# Fitting a two-helix minibinder to a DUF2059 protein

A lone tryptophan sits among the methionines and aromatic rings of the binding site on our target, a DUF2059 domain-containing protein from Gilvimarinus. Facing it is a 72-residue minibinder.

Target: MKKLLATAALVLCSGAQAEPVYELMDLIGSKDQLNQMSGQMVNMMVQANPALAPYQDVIGQWSEKYFTWDAMKDDMVVIYKKYFTDAEIEKLIEFYSSPVGKKAIEVMPQLFQEGSQVGMRIAQEHQAELMQMLEDAKAENEAEAAE

Starting binder: SIFQMIFPKFQAQSQDLLDKLKEVVEDEKSSEEEILEVVKEITVNIFGRMFSSYLDGLIEQDKDVLEEVFFN

The two are predicted to dock like this:
Amino acid sequence: MKKLLATAALVLCSGAQAEPVYELMDLIGSKDQLNQMSGQMVNMMVQANPALAPYQDVIGQWSEKYFTWDAMKDDMVVIYKKYFTDAEIEKLIEFYSSPVGKKAIEVMPQLFQEGSQVGMRIAQEHQAELMQMLEDAKAENEAEAAE
Amino acid sequence: SIFQMIFPKFQAQSQDLLDKLKEVVEDEKSSEEEILEVVKEITVNIFGRMFSSYLDGLIEQDKDVLEEVFFN
């Protein structure tokens, strides 16, 4: 009896450790990303609409209880396996384990923030040209309609 | 963070619910139950879309890695 239970436990532990999607998500940092999203969401909702302020604490408690890594991780595994084969998941693990893959994960938040600032600057620098192009297109459409 | 990048998109997709909340809260005739129902709808909608958009972003990123690094 006790030997059979110990043997069954070893097999179950081995089976539980065999799901590579959990390793992939660990390398990407999905747990920390989800926890950060859940923790920031209610604050950003209230900032966007102050009428939610009286409900901020209860929404926060609800999200901390139900929008957790433990609540979502198994569903994320199911979704990953719909889009990627086991071989593809192993290749993703290989990439994110590499020095360049690790660096990509590390710098992604800052790269996105700095890239957004560049995009906003370029858009603002050329907004007058956009307005001119829109006005020209409107005039061409009106001329075609008058024909 | 990734979330700070994508939150404006979620806000835009949920703007009608946010506008409805403002309208319901500002209406003197609105009951507390009506206000709570709108708050519930907004909360469930935004959090559901946050998870969906996060997963879509992860899947798209990983597809790009496979295509550009391994099959390019």

Nothing here is measured: structures and outcomes alike come from a structure prediction model. Each step mutates the running best binder and is compared with it, and mutations carry forward only where stated.

## The methionine patch and the aromatic cluster

Q: What does F7L do in the binder's first helix?

A: Predicted binding is unchanged. Phe7 rests on target Met44, which leucine only grazes. Binder Phe10 picks up that contact and may compensate.

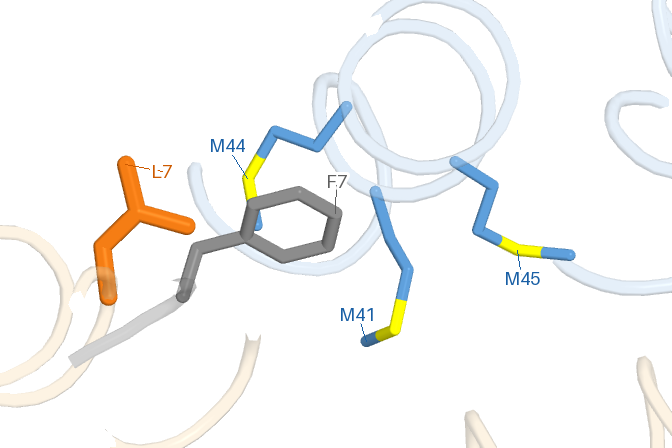
F7L, with the old side chain gray, the new one orange, and target Met41, Met44 and Met45 blue. Each close-up shows one of several predicted models, with close polar atoms joined by dashes; the description keeps to bonds found in a majority of the models.

Q: What about I59E, in the second helix?

A: This is a far poorer predicted binder. The binder's Ile59 lies against target Tyr80, Tyr83 and Phe84, whereas the glutamate variant cannot be placed reliably. Burying a charge among these rings is probably costly.

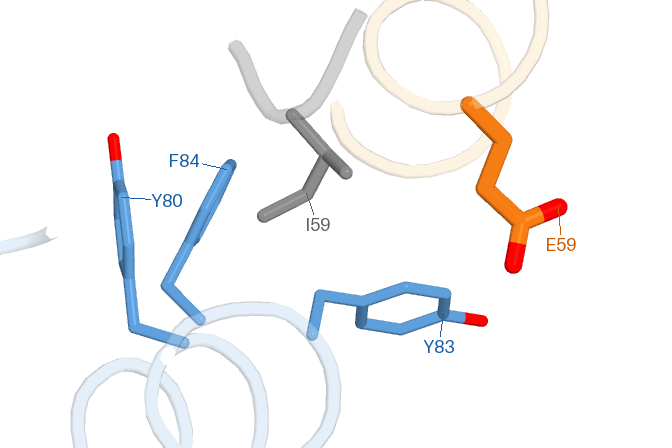
I59E laid onto the earlier design's pose, beside target Tyr80, Tyr83 and Phe84.

Q: How does D62H fare, a turn further along?

A: Predicted binding is improved, making this the running best. Asp62 hydrogen-bonds to target Tyr80 and Tyr96 and touches Phe84 and Leu92. Histidine keeps all but the Tyr96 bond and also packs against both tyrosines. A polar ring seems to suit this aromatic pocket.

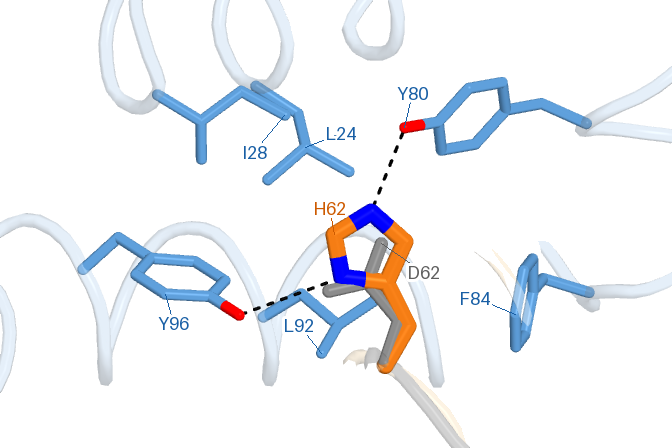
D62H among target Tyr80, Phe84, Leu92 and Tyr96.

Q: And H62N at the same position?

A: The modelled interaction gets weaker. Asparagine hydrogen-bonds to target Tyr80 and Tyr96 but, like aspartate, does not pack against them. This suggests that histidine's advantage lies in its ring.

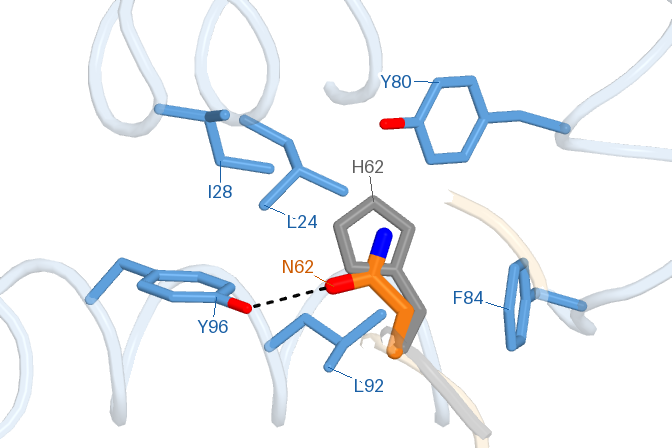
H62N with target Tyr80, Phe84, Leu92 and Tyr96.

Q: Does L55I, in the second helix, matter?

A: The variant is level by the score. Isoleucine keeps leucine's contact with target Met76 and adds Ile79, so either hydrophobic shape appears to fit.

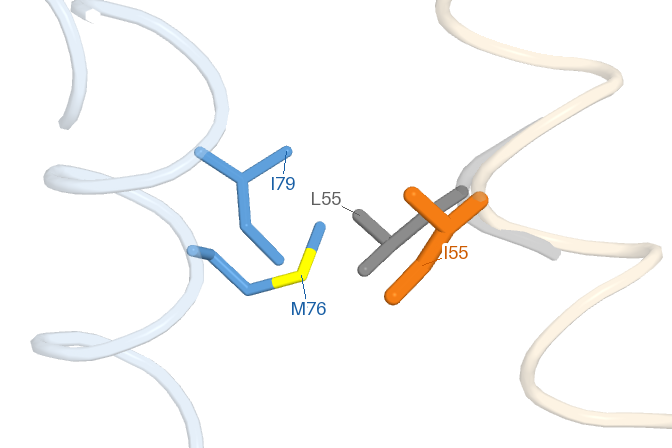
L55I beside target Met76 and Ile79.

Q: What follows from K63Y, later in that helix?

A: Predicted binding stays about the same. Like lysine, tyrosine leans on target Phe84. Its added hydrogen bond to the backbone of target Tyr83 brings no evident benefit.

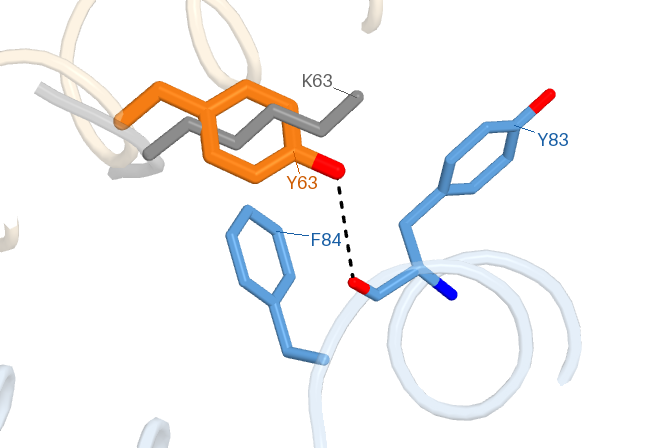
K63Y next to target Tyr83 and Phe84.

## The target surface from Met41 to Tyr55

Q: Back in the first helix, what does F7M do?

A: The modelled interaction holds steady. In the running best, Phe7 touches target Met41 and Met44, and methionine, flexible and nonpolar, does likewise.

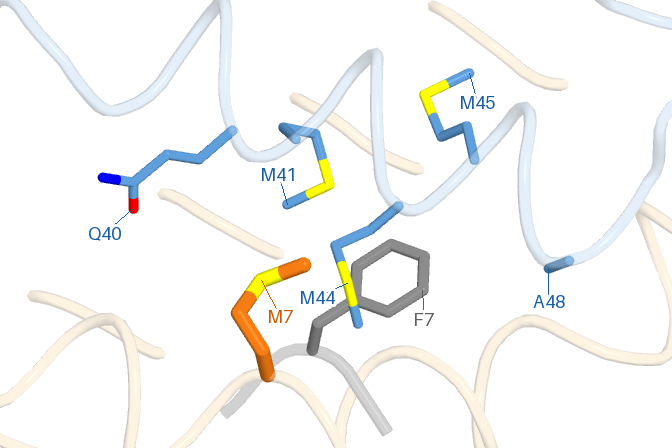
F7M near target Met41, Met44 and Met45.

Q: What happens with I2Y and I35Y, one in each helix?

A: Predicted binding is unchanged. Binder position 2 only skims the target with either side chain. Tyr35 settles against target Tyr55, which Ile35 merely brushes, but closer contact gives the pair no advantage.

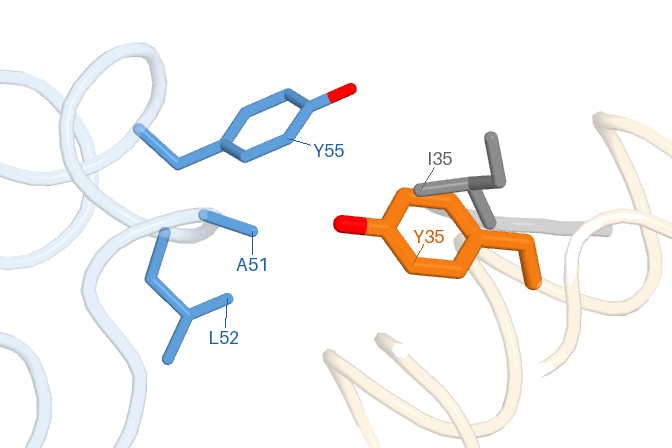
I35Y with target Ala51, Leu52 and Tyr55.

Q: And K22D in the first helix with G57Y in the second?

A: The pair is superior by the score and joins the running best. Lys22 has no lasting target contact, while the shorter Asp22 hydrogen-bonds to target Asn49 in a loop. Binder position 57 finds no regular partner before or after. The new bond is a plausible cause, but neither mutation is tested alone.

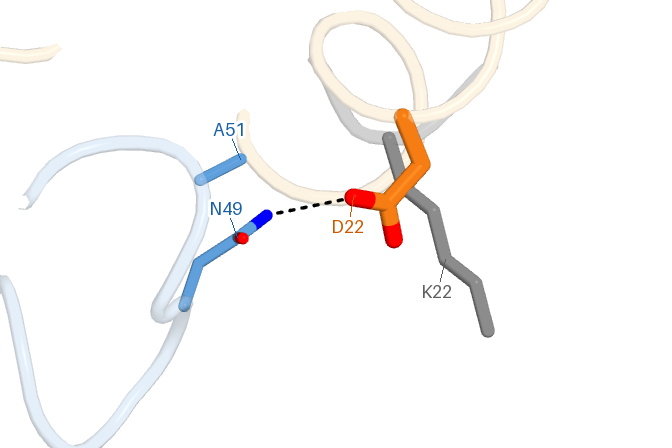
K22D beside target Asn49 and Ala51.

Q: How do F10Y and L36V, again one per helix, compare?

A: The variant is about as likely to bind, by the model. Tyr10 gives up the contact Phe10 makes with target Met41, while the smaller Val36 preserves leucine's contact with target Tyr55.

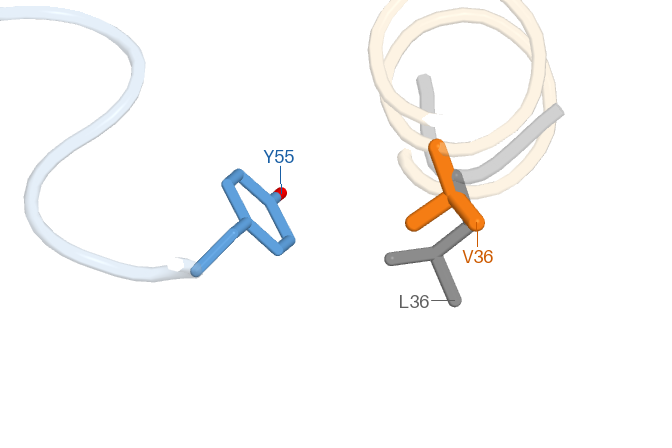
L36V alongside target Tyr55.

## The aromatic cluster and the central methionines

Q: What comes of combining I59K and H62N in the second helix?

A: Predicted binding is reduced. Lys59 retains target Tyr83 but loses Phe84, and Asn62 gives up packing against target Tyr80 and Tyr96 while keeping the hydrogen bonds. H62N is unfavorable alone, so lysine's share is uncertain.

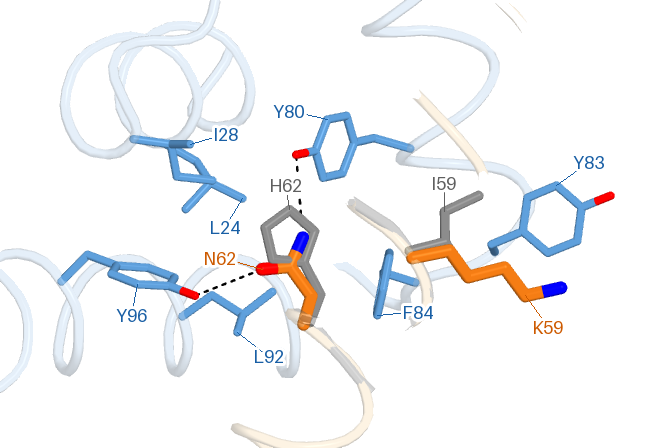
I59K and H62N among target Tyr80, Tyr83, Phe84 and Tyr96.

Q: What does F3I do near the binder's N terminus?

A: The result is comparable by the score. Isoleucine stays against target Met37 and Met41 and trades Gln33 for Gln40, so a ring seems optional here.

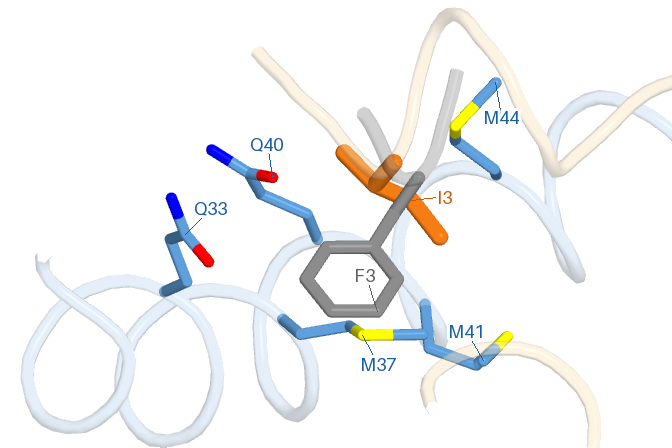
F3I with target Gln33, Met37, Gln40 and Met41.

Q: What about L21I in the first helix with M50R in the second?

A: The modelled interaction gets much weaker. Ile21 keeps target Leu52 but loses Ala51. Arg50 retains methionine's contacts with target Met37 and Met41, reaches Phe67 and hydrogen-bonds to Ser38. The cost of a charge in this oily patch probably outweighs those gains, though the step does not separate the mutations.

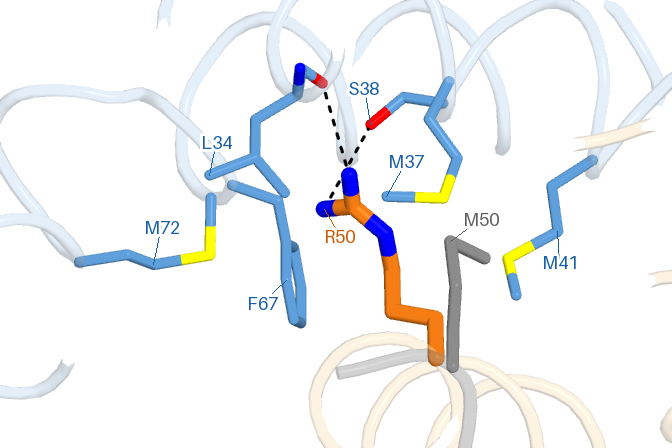
M50R among target Met37, Ser38, Met41 and Phe67.

Q: How does F10V fare in the first helix?

A: It gives a better predicted binder, which becomes the running best. Phe10 touches target Met41, whereas valine has no persistent partner. Elsewhere, binder His62 gains target Ile28 and binder Val65 gains target Tyr96. Tyrosine at position 10 also loses Met41, with no gain alongside L36V, so the contacts do not readily explain this result.

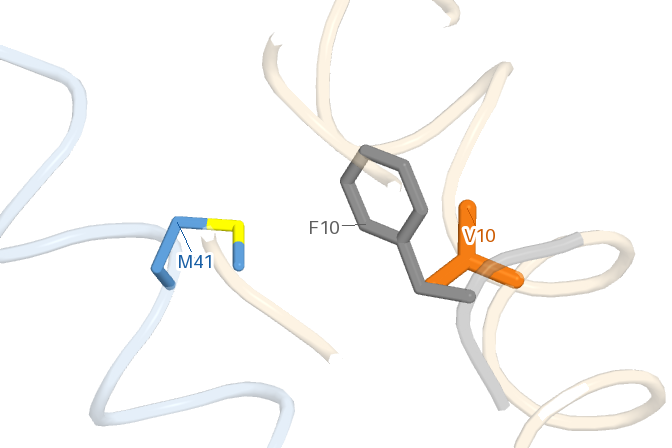
F10V near target Met41.

## The edges of the interface

Q: What do I35R and L36M do early in the second helix?

A: Predicted binding is unchanged. Arg35, like isoleucine, only grazes target Tyr55, and Met36 touches that ring more loosely than leucine does. This edge appears tolerant.

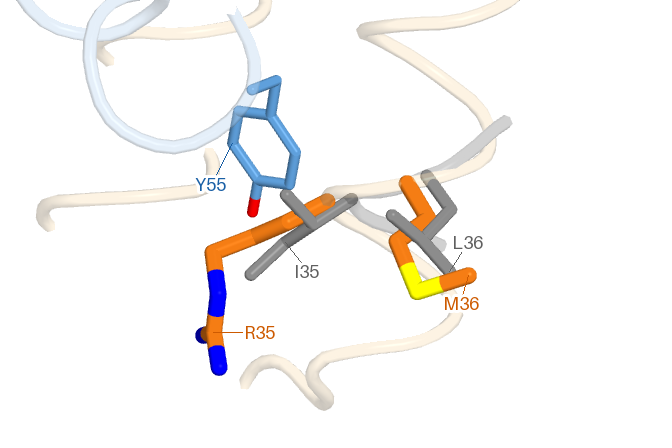
I35R and L36M beside target Tyr55.

Q: And Y54F with L58Y, midway along that helix?

A: The modelled interaction is about as strong. Lacking the hydroxyl, Phe54 loses the hydrogen bonds to target Ser30 and Gln33 but still lies against Gln33 and Leu34. Where Leu58 makes only glancing contact, Tyr58 meets target Ile28 and hydrogen-bonds to Gln33, possibly offsetting the loss.

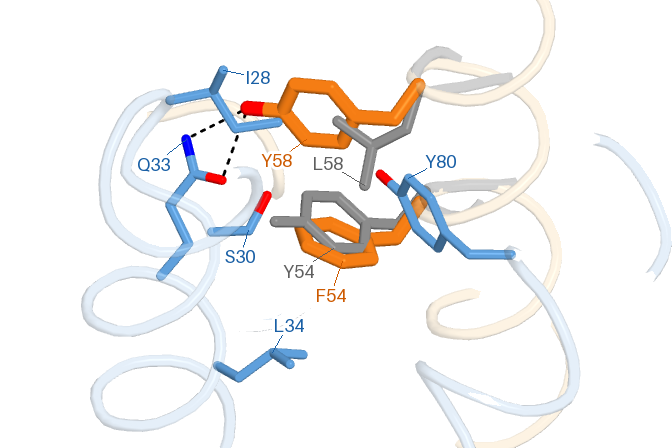
Y54F and L58Y with target Ile28, Ser30, Gln33 and Leu34.

Q: How about Y54E with L55V in the same stretch?

A: This variant is less likely to bind, by the model. Glu54 loses tyrosine's hydrogen bonds and packing, scarcely reaching target Gln33, while Val55 still touches target Met76. The missing ring is the likelier cause, although valine may contribute.

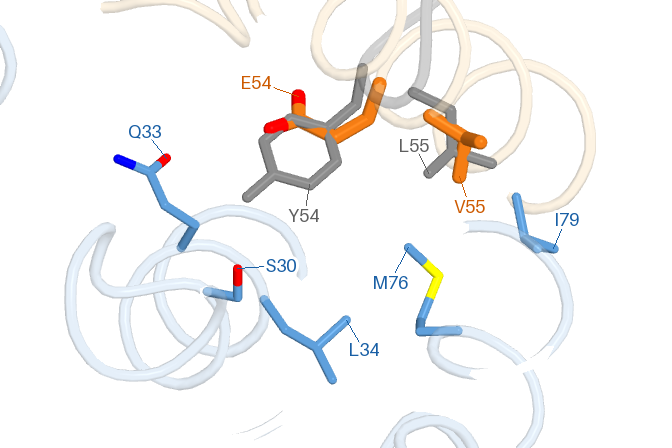
Y54E and L55V near target Ser30, Gln33, Leu34 and Met76.

Q: What results from F3I with M5A in the first helix?

A: Predicted binding stays level. Ile3 keeps target Met37 and exchanges Gln33 for Gln40 and Met41. Ala5 touches target Phe112, as methionine does, and adds Gln113. Binder Ile2 and Ile6 also meet Phe112, perhaps making up for the shorter side chain.

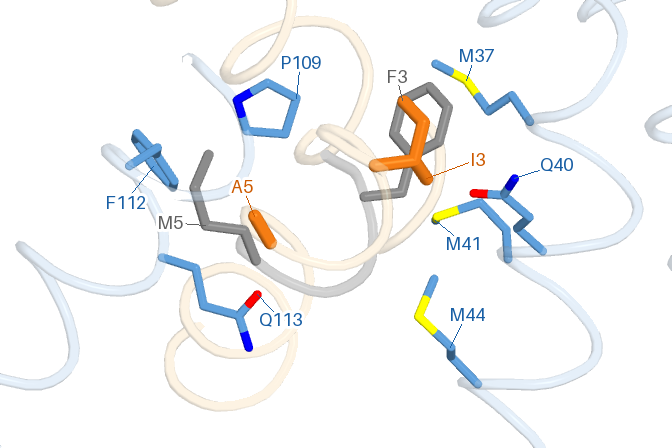
F3I and M5A with target Met37, Gln40, Met41, Phe112 and Gln113.

## What this target wants

The best design overall carries D62H, K22D, G57Y and F10V, and is far superior to the start by the score.

Final binder: SIFQMIFPKVQAQSQDLLDKLDEVVEDEKSSEEEILEVVKEITVNIFGRMFSSYLDYLIEQHKDVLEEVFFN

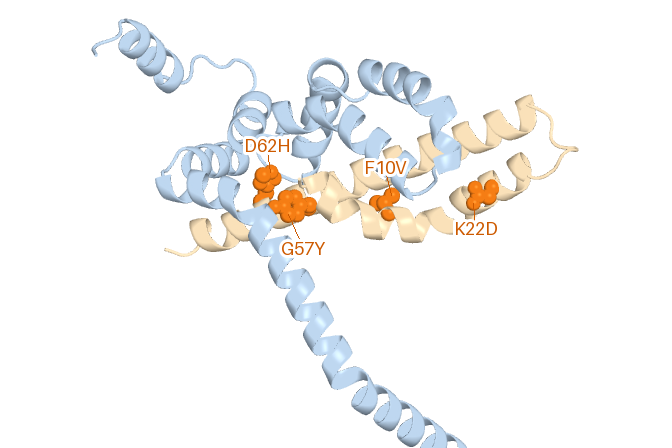
The final complex, with the target pale blue, the binder pale orange and side chains that differ from the start as orange spheres.

The predictions favor a long hydrophobic face on the binder's second helix. Thr43 and Phe47 meet the target's Trp62, while binder Ile46, Met50, Phe51 and Leu55 cover target methionines. Of these, only positions 50 and 55 are varied, so the roles of the others rest on modelled contacts alone.

At the target's aromatic cluster, the model favors nonpolar isoleucine at binder position 59 and histidine at 62, which both packs and hydrogen-bonds. It also appears to prefer an aromatic ring at binder position 54. In the first helix it favors valine over phenylalanine at 10 and accepts other hydrophobic side chains at 3 and 7. Binder Asp22, reaching target Asn49, is favored in company with binder Tyr57.

The predictions argue against glutamate at binder position 59 and against giving up the ring at 62. Paired mutations also cast doubt on Arg50, Glu54 and Lys59 in the binder. On this surface, an added hydrogen bond seems a poor trade for lost packing or a buried charge.